Student: The target is YhcF, a GntR-family transcriptional regulator: MKFDPNQPIYLQIAEHFCRQILSKELAGGARIPSVREVAALTEVNPNTAMRAYHHLQEQGIIEQQRGIGYFTTDNAYELVLEQQRREFLSSELPRFLEKLEQLGYTLEDLPALVSSQNLR

The starting design is an 88-residue minibinder: GESAAEEYFAQYEELADDFDDAESDRDRRRAARRLRRFFKDFFVRYFREQGIDVSEDDFDFDEDDDDSFIEFLMDEFEGYKAEYRALQ

Modelled complex:
Amino acid sequence: MKFDPNQPIYLQIAEHFCRQILSKELAGGARIPSVREVAALTEVNPNTAMRAYHHLQEQGIIEQQRGIGYFTTDNAYELVLEQQRREFLSSELPRFLEKLEQLGYTLEDLPALVSSQNLR
Amino acid sequence: GESAAEEYFAQYEELADDFDDAESDRDRRRAARRLRRFFKDFFVRYFREQGIDVSEDDFDFDEDDDDSFIEFLMDEFEGYKAEYRALQ
């Protein structure tokens, strides 16, 4: 797993699990690795893995079953989808629209641009 | 050994009771500081025993953590206790 040095590593680990939830690779109630296992697999400091899991737990995305492990919650997909939609609309979409304008495109150009990607 | 784990369990129970039962902000802050120090000492030892190269500097437990992170660490420690007792 490669990390962007400009973003907190623990948030990138948390986002990795959120992507698996959105893709349905992790269903509700699915077991995820322990803090120890994540630290070993990603070669991050165990503290960083703890921070990632705490973040996901605070958002209701995962829960601990004491002595058994961590699991995605039944509503994890809905929570992650809503969170990702909010982030997309507030950040990524405005940034994308600004870039389109900088390149001299308008929204009316999008169908043609999309079609050119499908042909390549 | 076994006696080392049971010493951590006894120390934890006392510290956790102090934190959960604190009646003033001052007492709760003091109990929280003691728990952070306890968890740093415990998790350094725990991860080293698992073959992971860590030191106290790798853990930022004594920064501006709120009670929710302390409670998360308590849950992690309870998980360790359950695993240890299942192996006994």
């Amino acid at each position: 797993m490669k990390f962007d040095p400009n973003q907190p590593i623990y948030l990138q680990i948390a986002e990795h699990f959120c992507r698996q939830i959105l893709s349905k690779e992790l269903a509700g109630g699915a077991r995820i690795p322990s803090v120890r296992e994540v630290a070993a697999l990603t070669e991050v400091n165990p503290n960083t893995a703890m921070r990632a899991y705490h973040h996901l737990q605070e958002q209701g995305i995962i829960e601990q079953q004491r002595g058994i492990g961590y699991f995605t919650t039944d509503n994890a997909y809905e929570l992650v989808l809503e969170q990702q939609r909010r982030e997309f609309l507030s950040s990524e979409l405005p940034r994308f629209l600004e870039k389109l304008e900088q390149l001299g495109y308008t929204l009316e150009d999008l169908p043609a641009l999309v079609s050119s990607q499908n042909l390549r | 050994g076994e006696s080392a784990a049971e010493e951590y369990f006894a120390q934890y129970e006392e510290l956790a009771d102090d934190f959960d039962d604190a009646e003033s902000d001052r007492d709760r802050r003091r109990a929280a500081r003691r728990l952070r120090r306890f968890f740093k000492d415990f998790f350094v030892r725990y991860f080293r025993e698992q073959g992971i190269d860590v030191s106290e500097d790798d853990f930022d437990f004594d920064e501006d953590d709120d009670d929710s992170f302390i409670e998360f660490l308590m849950d992690e420690f309870e998980g360790y206790k359950a695993e240890y007792r299942a192996l006994q």

How does it sit?

Tutor: Every structure and outcome here is computed, with rankings based on predicted interfaces rather than measured affinities. The binder's Phe43, Phe47, Phe61, Phe69 and Phe72 gather around target Met50. Its second helix lies against target Arg36, the following loop meets Asn45, Pro46, Asn47 and Arg51, and its third helix runs past the target's His54, Gln64, Arg66 and Tyr70.

Student: What does Phe47→Leu do in the binder's second helix?

Tutor: It scores far below the starting design. Phe47 rests against target Arg36, Pro46 and Met50, whereas the leucine variant cannot be placed reliably. The smaller side chain probably cannot span that patch as the ring does.

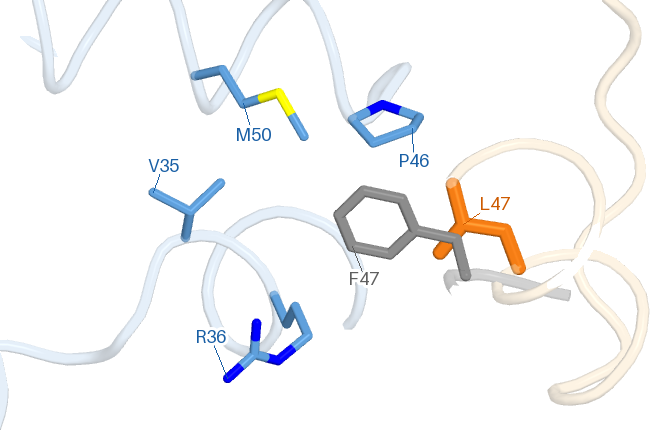
Phe47→Leu, with the old side chain gray, the new one orange, and target Val35, Arg36, Pro46 and Met50 blue. These views use one predicted model apiece and draw its polar contacts as dashes; the description keeps to bonds found in a majority of the models.

Student: And Phe43→Met in that helix, with Phe61→Met in the loop?

Tutor: The predicted loss is large. Both rings originally press on target Met50, and with the methionines no dependable binding arrangement emerges. Flexible chains may enclose Met50 less well, though the two mutations' effects cannot be separated here.

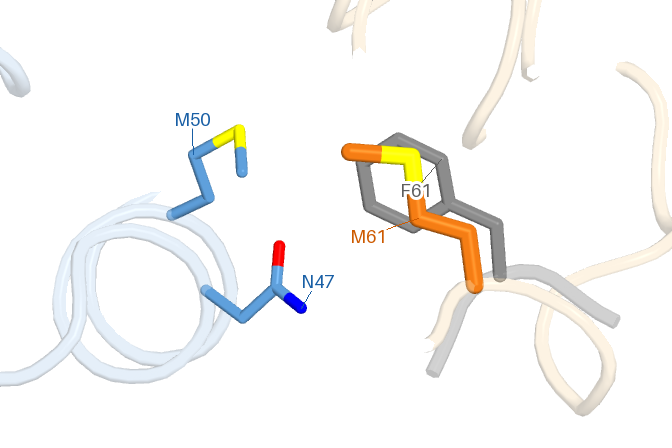
Phe61→Met beside target Asn47 and Met50.

Student: What about Phe61→Tyr with Phe72→Tyr, in the third helix?

Tutor: This variant is predicted to bind worse than the start. Tyr72 keeps its packing and adds a hydrogen bond to target Tyr70, but Tyr61 leaves target Met50 to bond with Asn47. Binder Asp60 loses its links to target Asn47 and Arg51, while binder Glu83 gains a salt bridge to Arg36. The new polar contacts apparently don't repay what is lost.

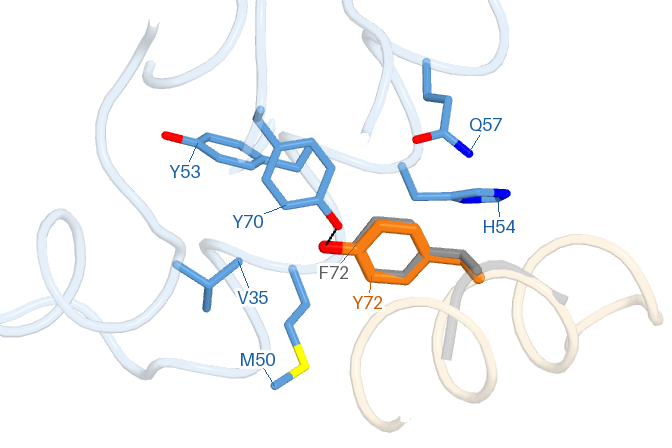
Phe72→Tyr among target Met50, Tyr53, His54 and Tyr70.

Student: How does Glu83→Ile fare, late in the third helix?

Tutor: Its predicted effect is strongly negative. Either residue only grazes target Gly67, so the contacts don't explain the drop.

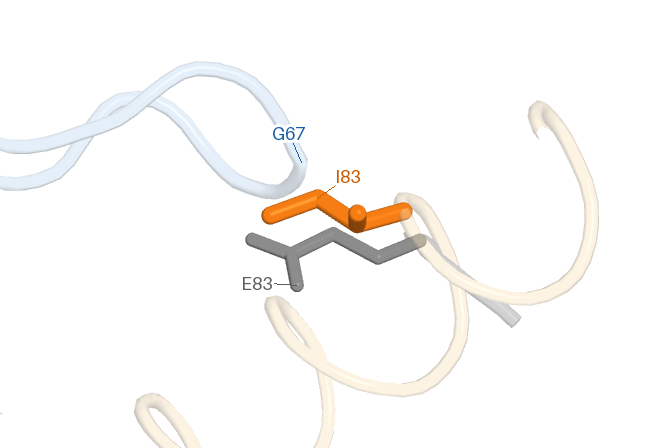
Glu83→Ile near target Gly67.

Student: And Glu76→Lys, in the same helix?

Tutor: It is expected to hurt badly. Glu76 lies against target Tyr70 and hydrogen-bonds to it; with lysine, the binder's placement becomes uncertain. A carboxylate can accept a bond from tyrosine's hydroxyl and a charged lysine cannot, which may be the reason.

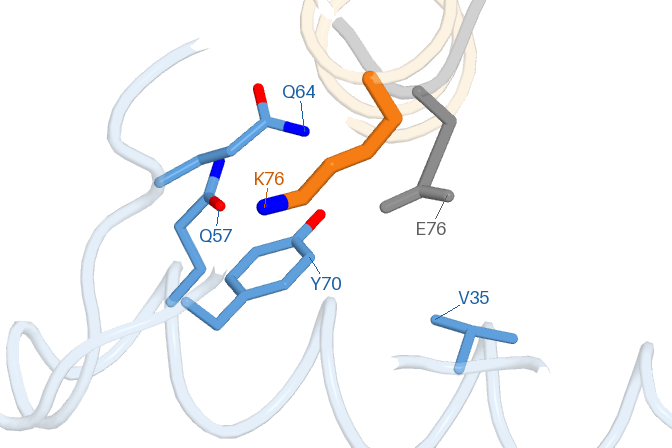
Glu76→Lys overlaid on the earlier design's pose, with target Val35, Gln57, Gln64 and Tyr70.

Student: What happens with Asp58→Leu in the loop, plus Glu76→Ser?

Tutor: The pair scores far below the start, without a trustworthy model of the complex. Leucine cannot reproduce Asp58's side-chain hydrogen bond to target Asn45, and serine may be too short to reach target Tyr70. Either could be responsible.

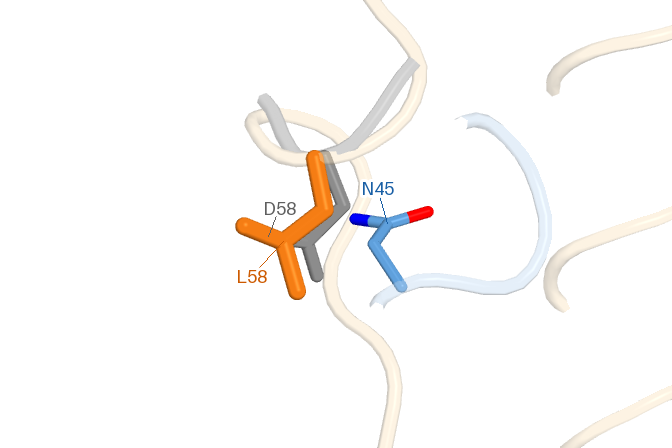
Asp58→Leu beside target Asn45.

Student: And Asp60→Ala together with Phe72→His?

Tutor: That brings a large predicted loss, and leaves the docking unresolved. Alanine removes the carboxylate that engages target Asn47 and Arg51. Histidine offers a smaller, more polar ring where Phe72 meets target Met50, Tyr53, His54 and Tyr70. Both are plausible costs.

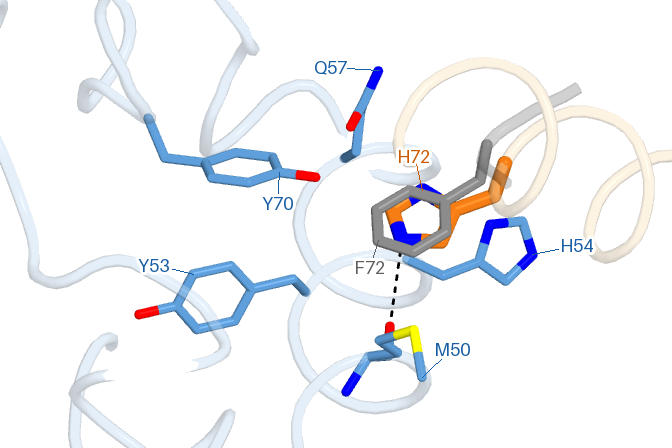
Phe72→His among target Met50, Tyr53, His54 and Tyr70.

Student: What does Leu73→Tyr do in the third helix?

Tutor: It is predicted to bind much worse than the start. Leucine only brushes target Met50, while tyrosine packs against it and hydrogen-bonds to Asn47. Binder Phe72 also reaches target Gln57. However, binder Asp60 loses Asn47 and Arg51, and Ile52 loses target Pro46, suggesting that the bulkier ring displaces the loop.

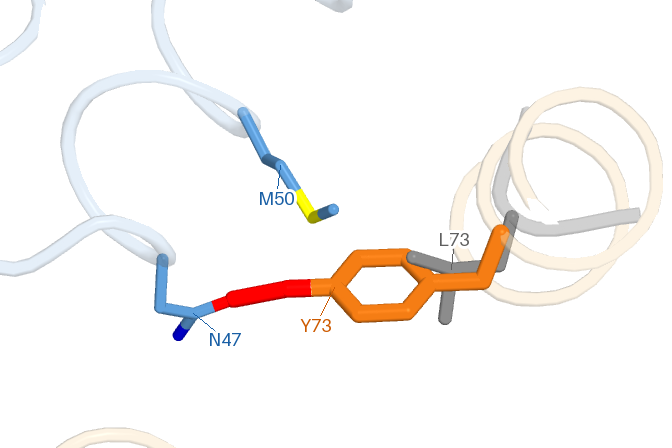
Leu73→Tyr beside target Asn47 and Met50.

Student: How about Ala4→Leu in the first helix and Gln50→Ala in the second?

Tutor: Together they give a predicted gain, and both carry forward in the best design so far. Position 4 makes no lasting target contact either way, and Ala50 touches target Arg36 as glutamine does. Binder Tyr46 now packs against Arg36 and forms a backbone hydrogen bond with it, and Phe47 reaches target Val35, although Phe72 loses target Tyr70. Alanine may let the helix settle closer, but neither mutation is tested alone.

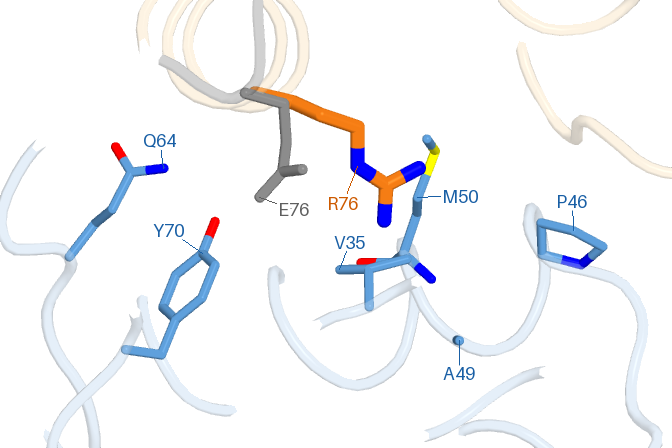
Glu76→Arg overlaid on the earlier design's pose, with target Val35, Met50, Gln64 and Tyr70.

Student: Just before that pair comes Glu76→Arg, made on the starting design. How do the two variants compare?

Tutor: Glu76→Arg scores far below the start and is dropped, whereas the pair scores above it. The arginine variant has no reliable placement. Like lysine, arginine reverses the charge and presumably cannot replace glutamate's bond to target Tyr70. The design with Leu4 and Ala50 keeps that glutamate.

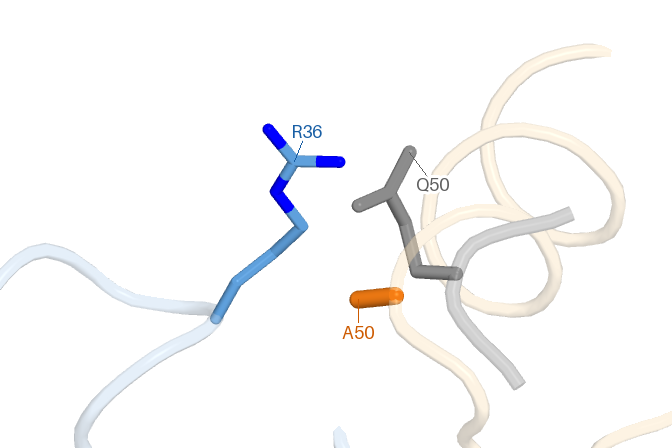
Gln50→Ala beside target Arg36.

Student: On this new background, what does Phe61→Met do alone?

Tutor: It scores below the best design so far. Methionine only skims target Asn47 and Met50, where the ring sits firmly on Met50. Binder Asp58 and Asp60 also lose hydrogen bonds to target Asn45 and Asn47, so the ring may brace the loop.

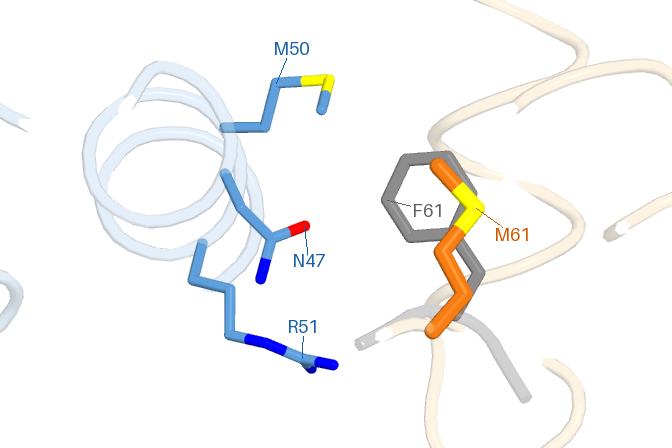
Phe61→Met near target Asn47, Met50 and Arg51.

Student: And Ala50→Glu with Ser68→His, in the third helix?

Tutor: The predicted effect is negative. Glu50 adds a salt bridge to target Arg36, but binder Tyr46 loses that arginine and Phe47 loses target Val35, while Phe72 regains target Tyr70. His68 trades serine's hydrogen bond to target His54 for packing on Glu58. A longer residue at 50 may crowd the helix, though His68 could also be the cause.

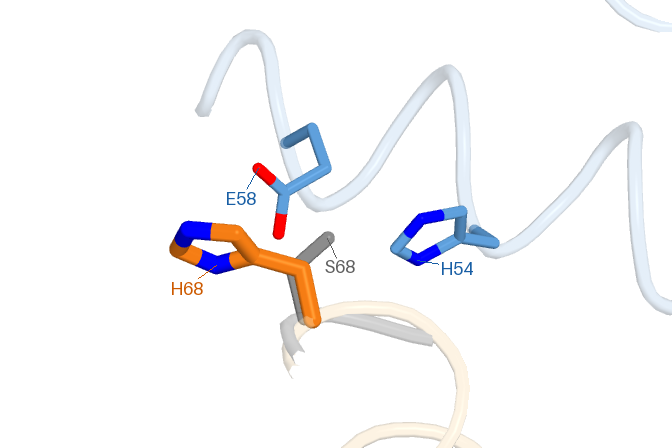
Ser68→His beside target His54 and Glu58.

Student: What about Tyr46→Phe, in the second helix?

Tutor: It is expected to help, and joins Leu4 and Ala50 in the best design so far. Phenylalanine keeps both the packing and the backbone hydrogen bond with target Arg36. The hydroxyl seems dispensable, but the unchanged contacts don't reveal why removing it is favored.

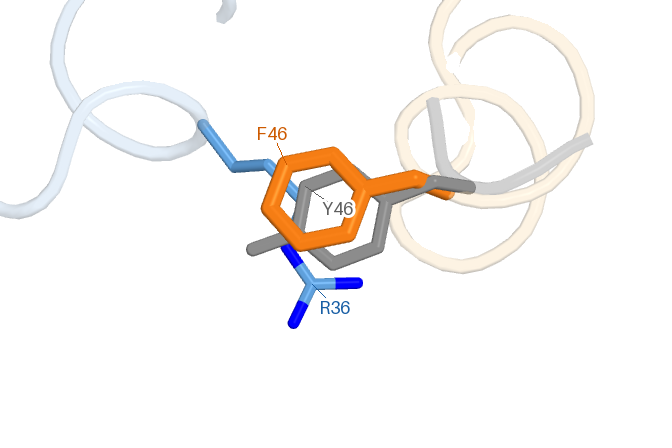
Tyr46→Phe beside target Arg36.

Student: How does Asp75→Gly fare in the third helix?

Tutor: It is predicted to bind worse than the best design so far. Asp75 makes a salt bridge to target Arg66 and a backbone hydrogen bond to Gln64; glycine hardly reaches Gln64. Farther away, binder Phe46 and Glu49 lose their bonds to target Arg36, and Ile52 leaves target Ala39. Lost charge and a more flexible helix could both contribute.

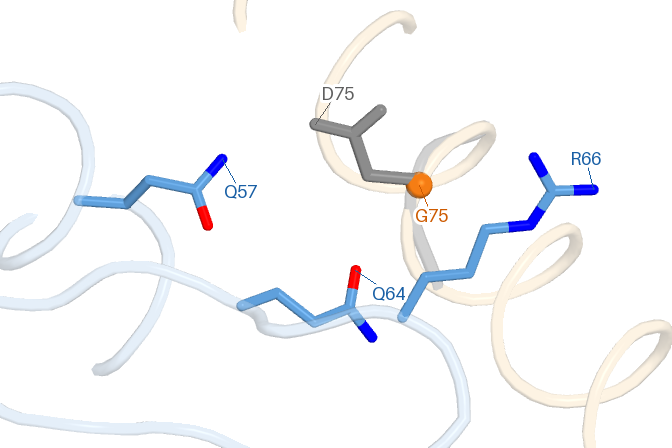
Asp75→Gly near target Gln57, Gln64 and Arg66.

Student: And Gln11→Glu, in the first helix?

Tutor: The predicted loss is large. Neither residue holds a contact with the target, yet Phe46's hydrogen bond and Glu49's salt bridge to target Arg36 disappear. The effect looks indirect, and its route is unclear.

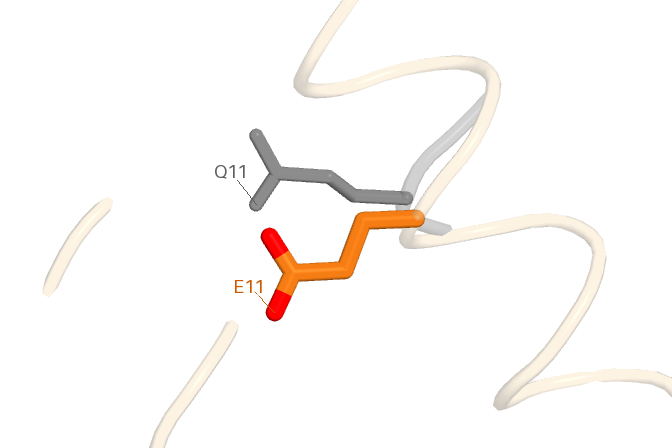
Gln11→Glu, with no target residue close enough to draw.

Student: What of Arg29→Lys in the second helix with Gly79→Ile in the third?

Tutor: This variant scores far below the best design so far. Position 29 stays off the interface. Gly79 makes only glancing contact, whereas isoleucine presses on target Gln64, Gly67, Gly69 and Tyr70, and binder Asp75, Glu76 and Glu78 gain contacts too. Meanwhile, binder Phe46 and Glu49 lose their bonds to target Arg36, and Phe47 loses target Val35.

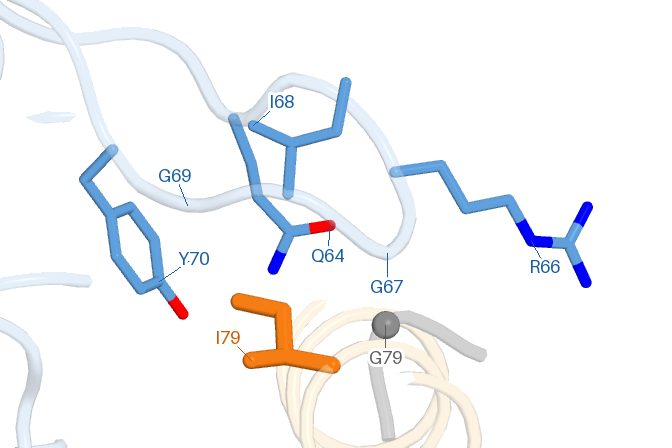
Gly79→Ile among target Gln64, Arg66, Gly67, Gly69 and Tyr70.

Student: And Gly79→Ile by itself?

Tutor: It is expected to hurt greatly even without Lys29. Isoleucine makes the same new contacts, the same bonds to target Arg36 vanish, and binder Ile52 leaves target Ala39. Bulk here may lever the second helix out of position.

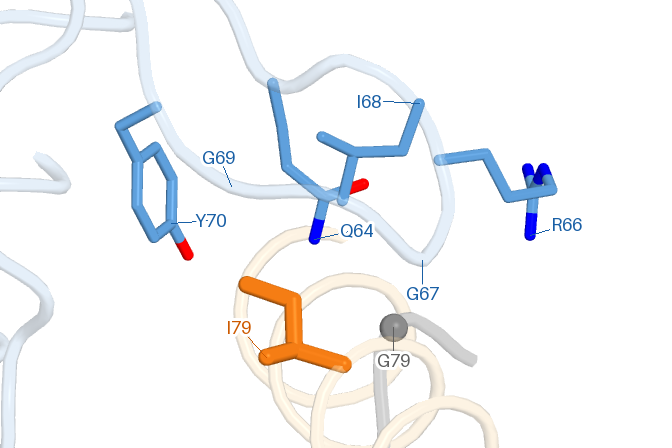
Gly79→Ile near target Gln64, Gly67, Ile68, Gly69 and Tyr70.

Student: Which design comes out best overall?

Tutor: The one carrying Ala4→Leu, Tyr46→Phe and Gln50→Ala, which scores above the start and has a confidently predicted interface: GESLAEEYFAQYEELADDFDDAESDRDRRRAARRLRRFFKDFFVRFFREAGIDVSEDDFDFDEDDDDSFIEFLMDEFEGYKAEYRALQ

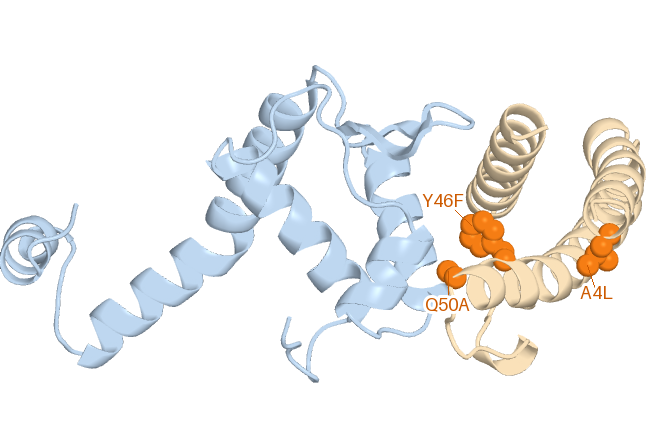
The final complex, with the target pale blue, the binder pale orange and side chains that differ from the start as orange spheres.

Student: So what does this target want from a binder?

Tutor: The predictions favor a hydrophobic cluster around target Met50, with phenylalanines at binder positions 43, 47, 61 and 72, flanked by Phe59 and Phe69. Single mutations support 47 and 61 most directly. Around target Arg36, they favor binder Phe46, acidic Glu49 and a small Ala50, whose gain comes paired with Leu4.

At the rim, they favor acidic binder residues: Asp58 for target Asn45, Asp60 for Asn47 and Arg51, Asp75 for Arg66, and Glu76 for Tyr70.

They disfavor positive charge at binder position 76, tyrosine at 73, glycine at 75 and isoleucine at 79, as well as Glu11 and Ile83, despite little or no target contact there. In these models, an added contact is a poor trade when the loop or the grip on Arg36 gives way.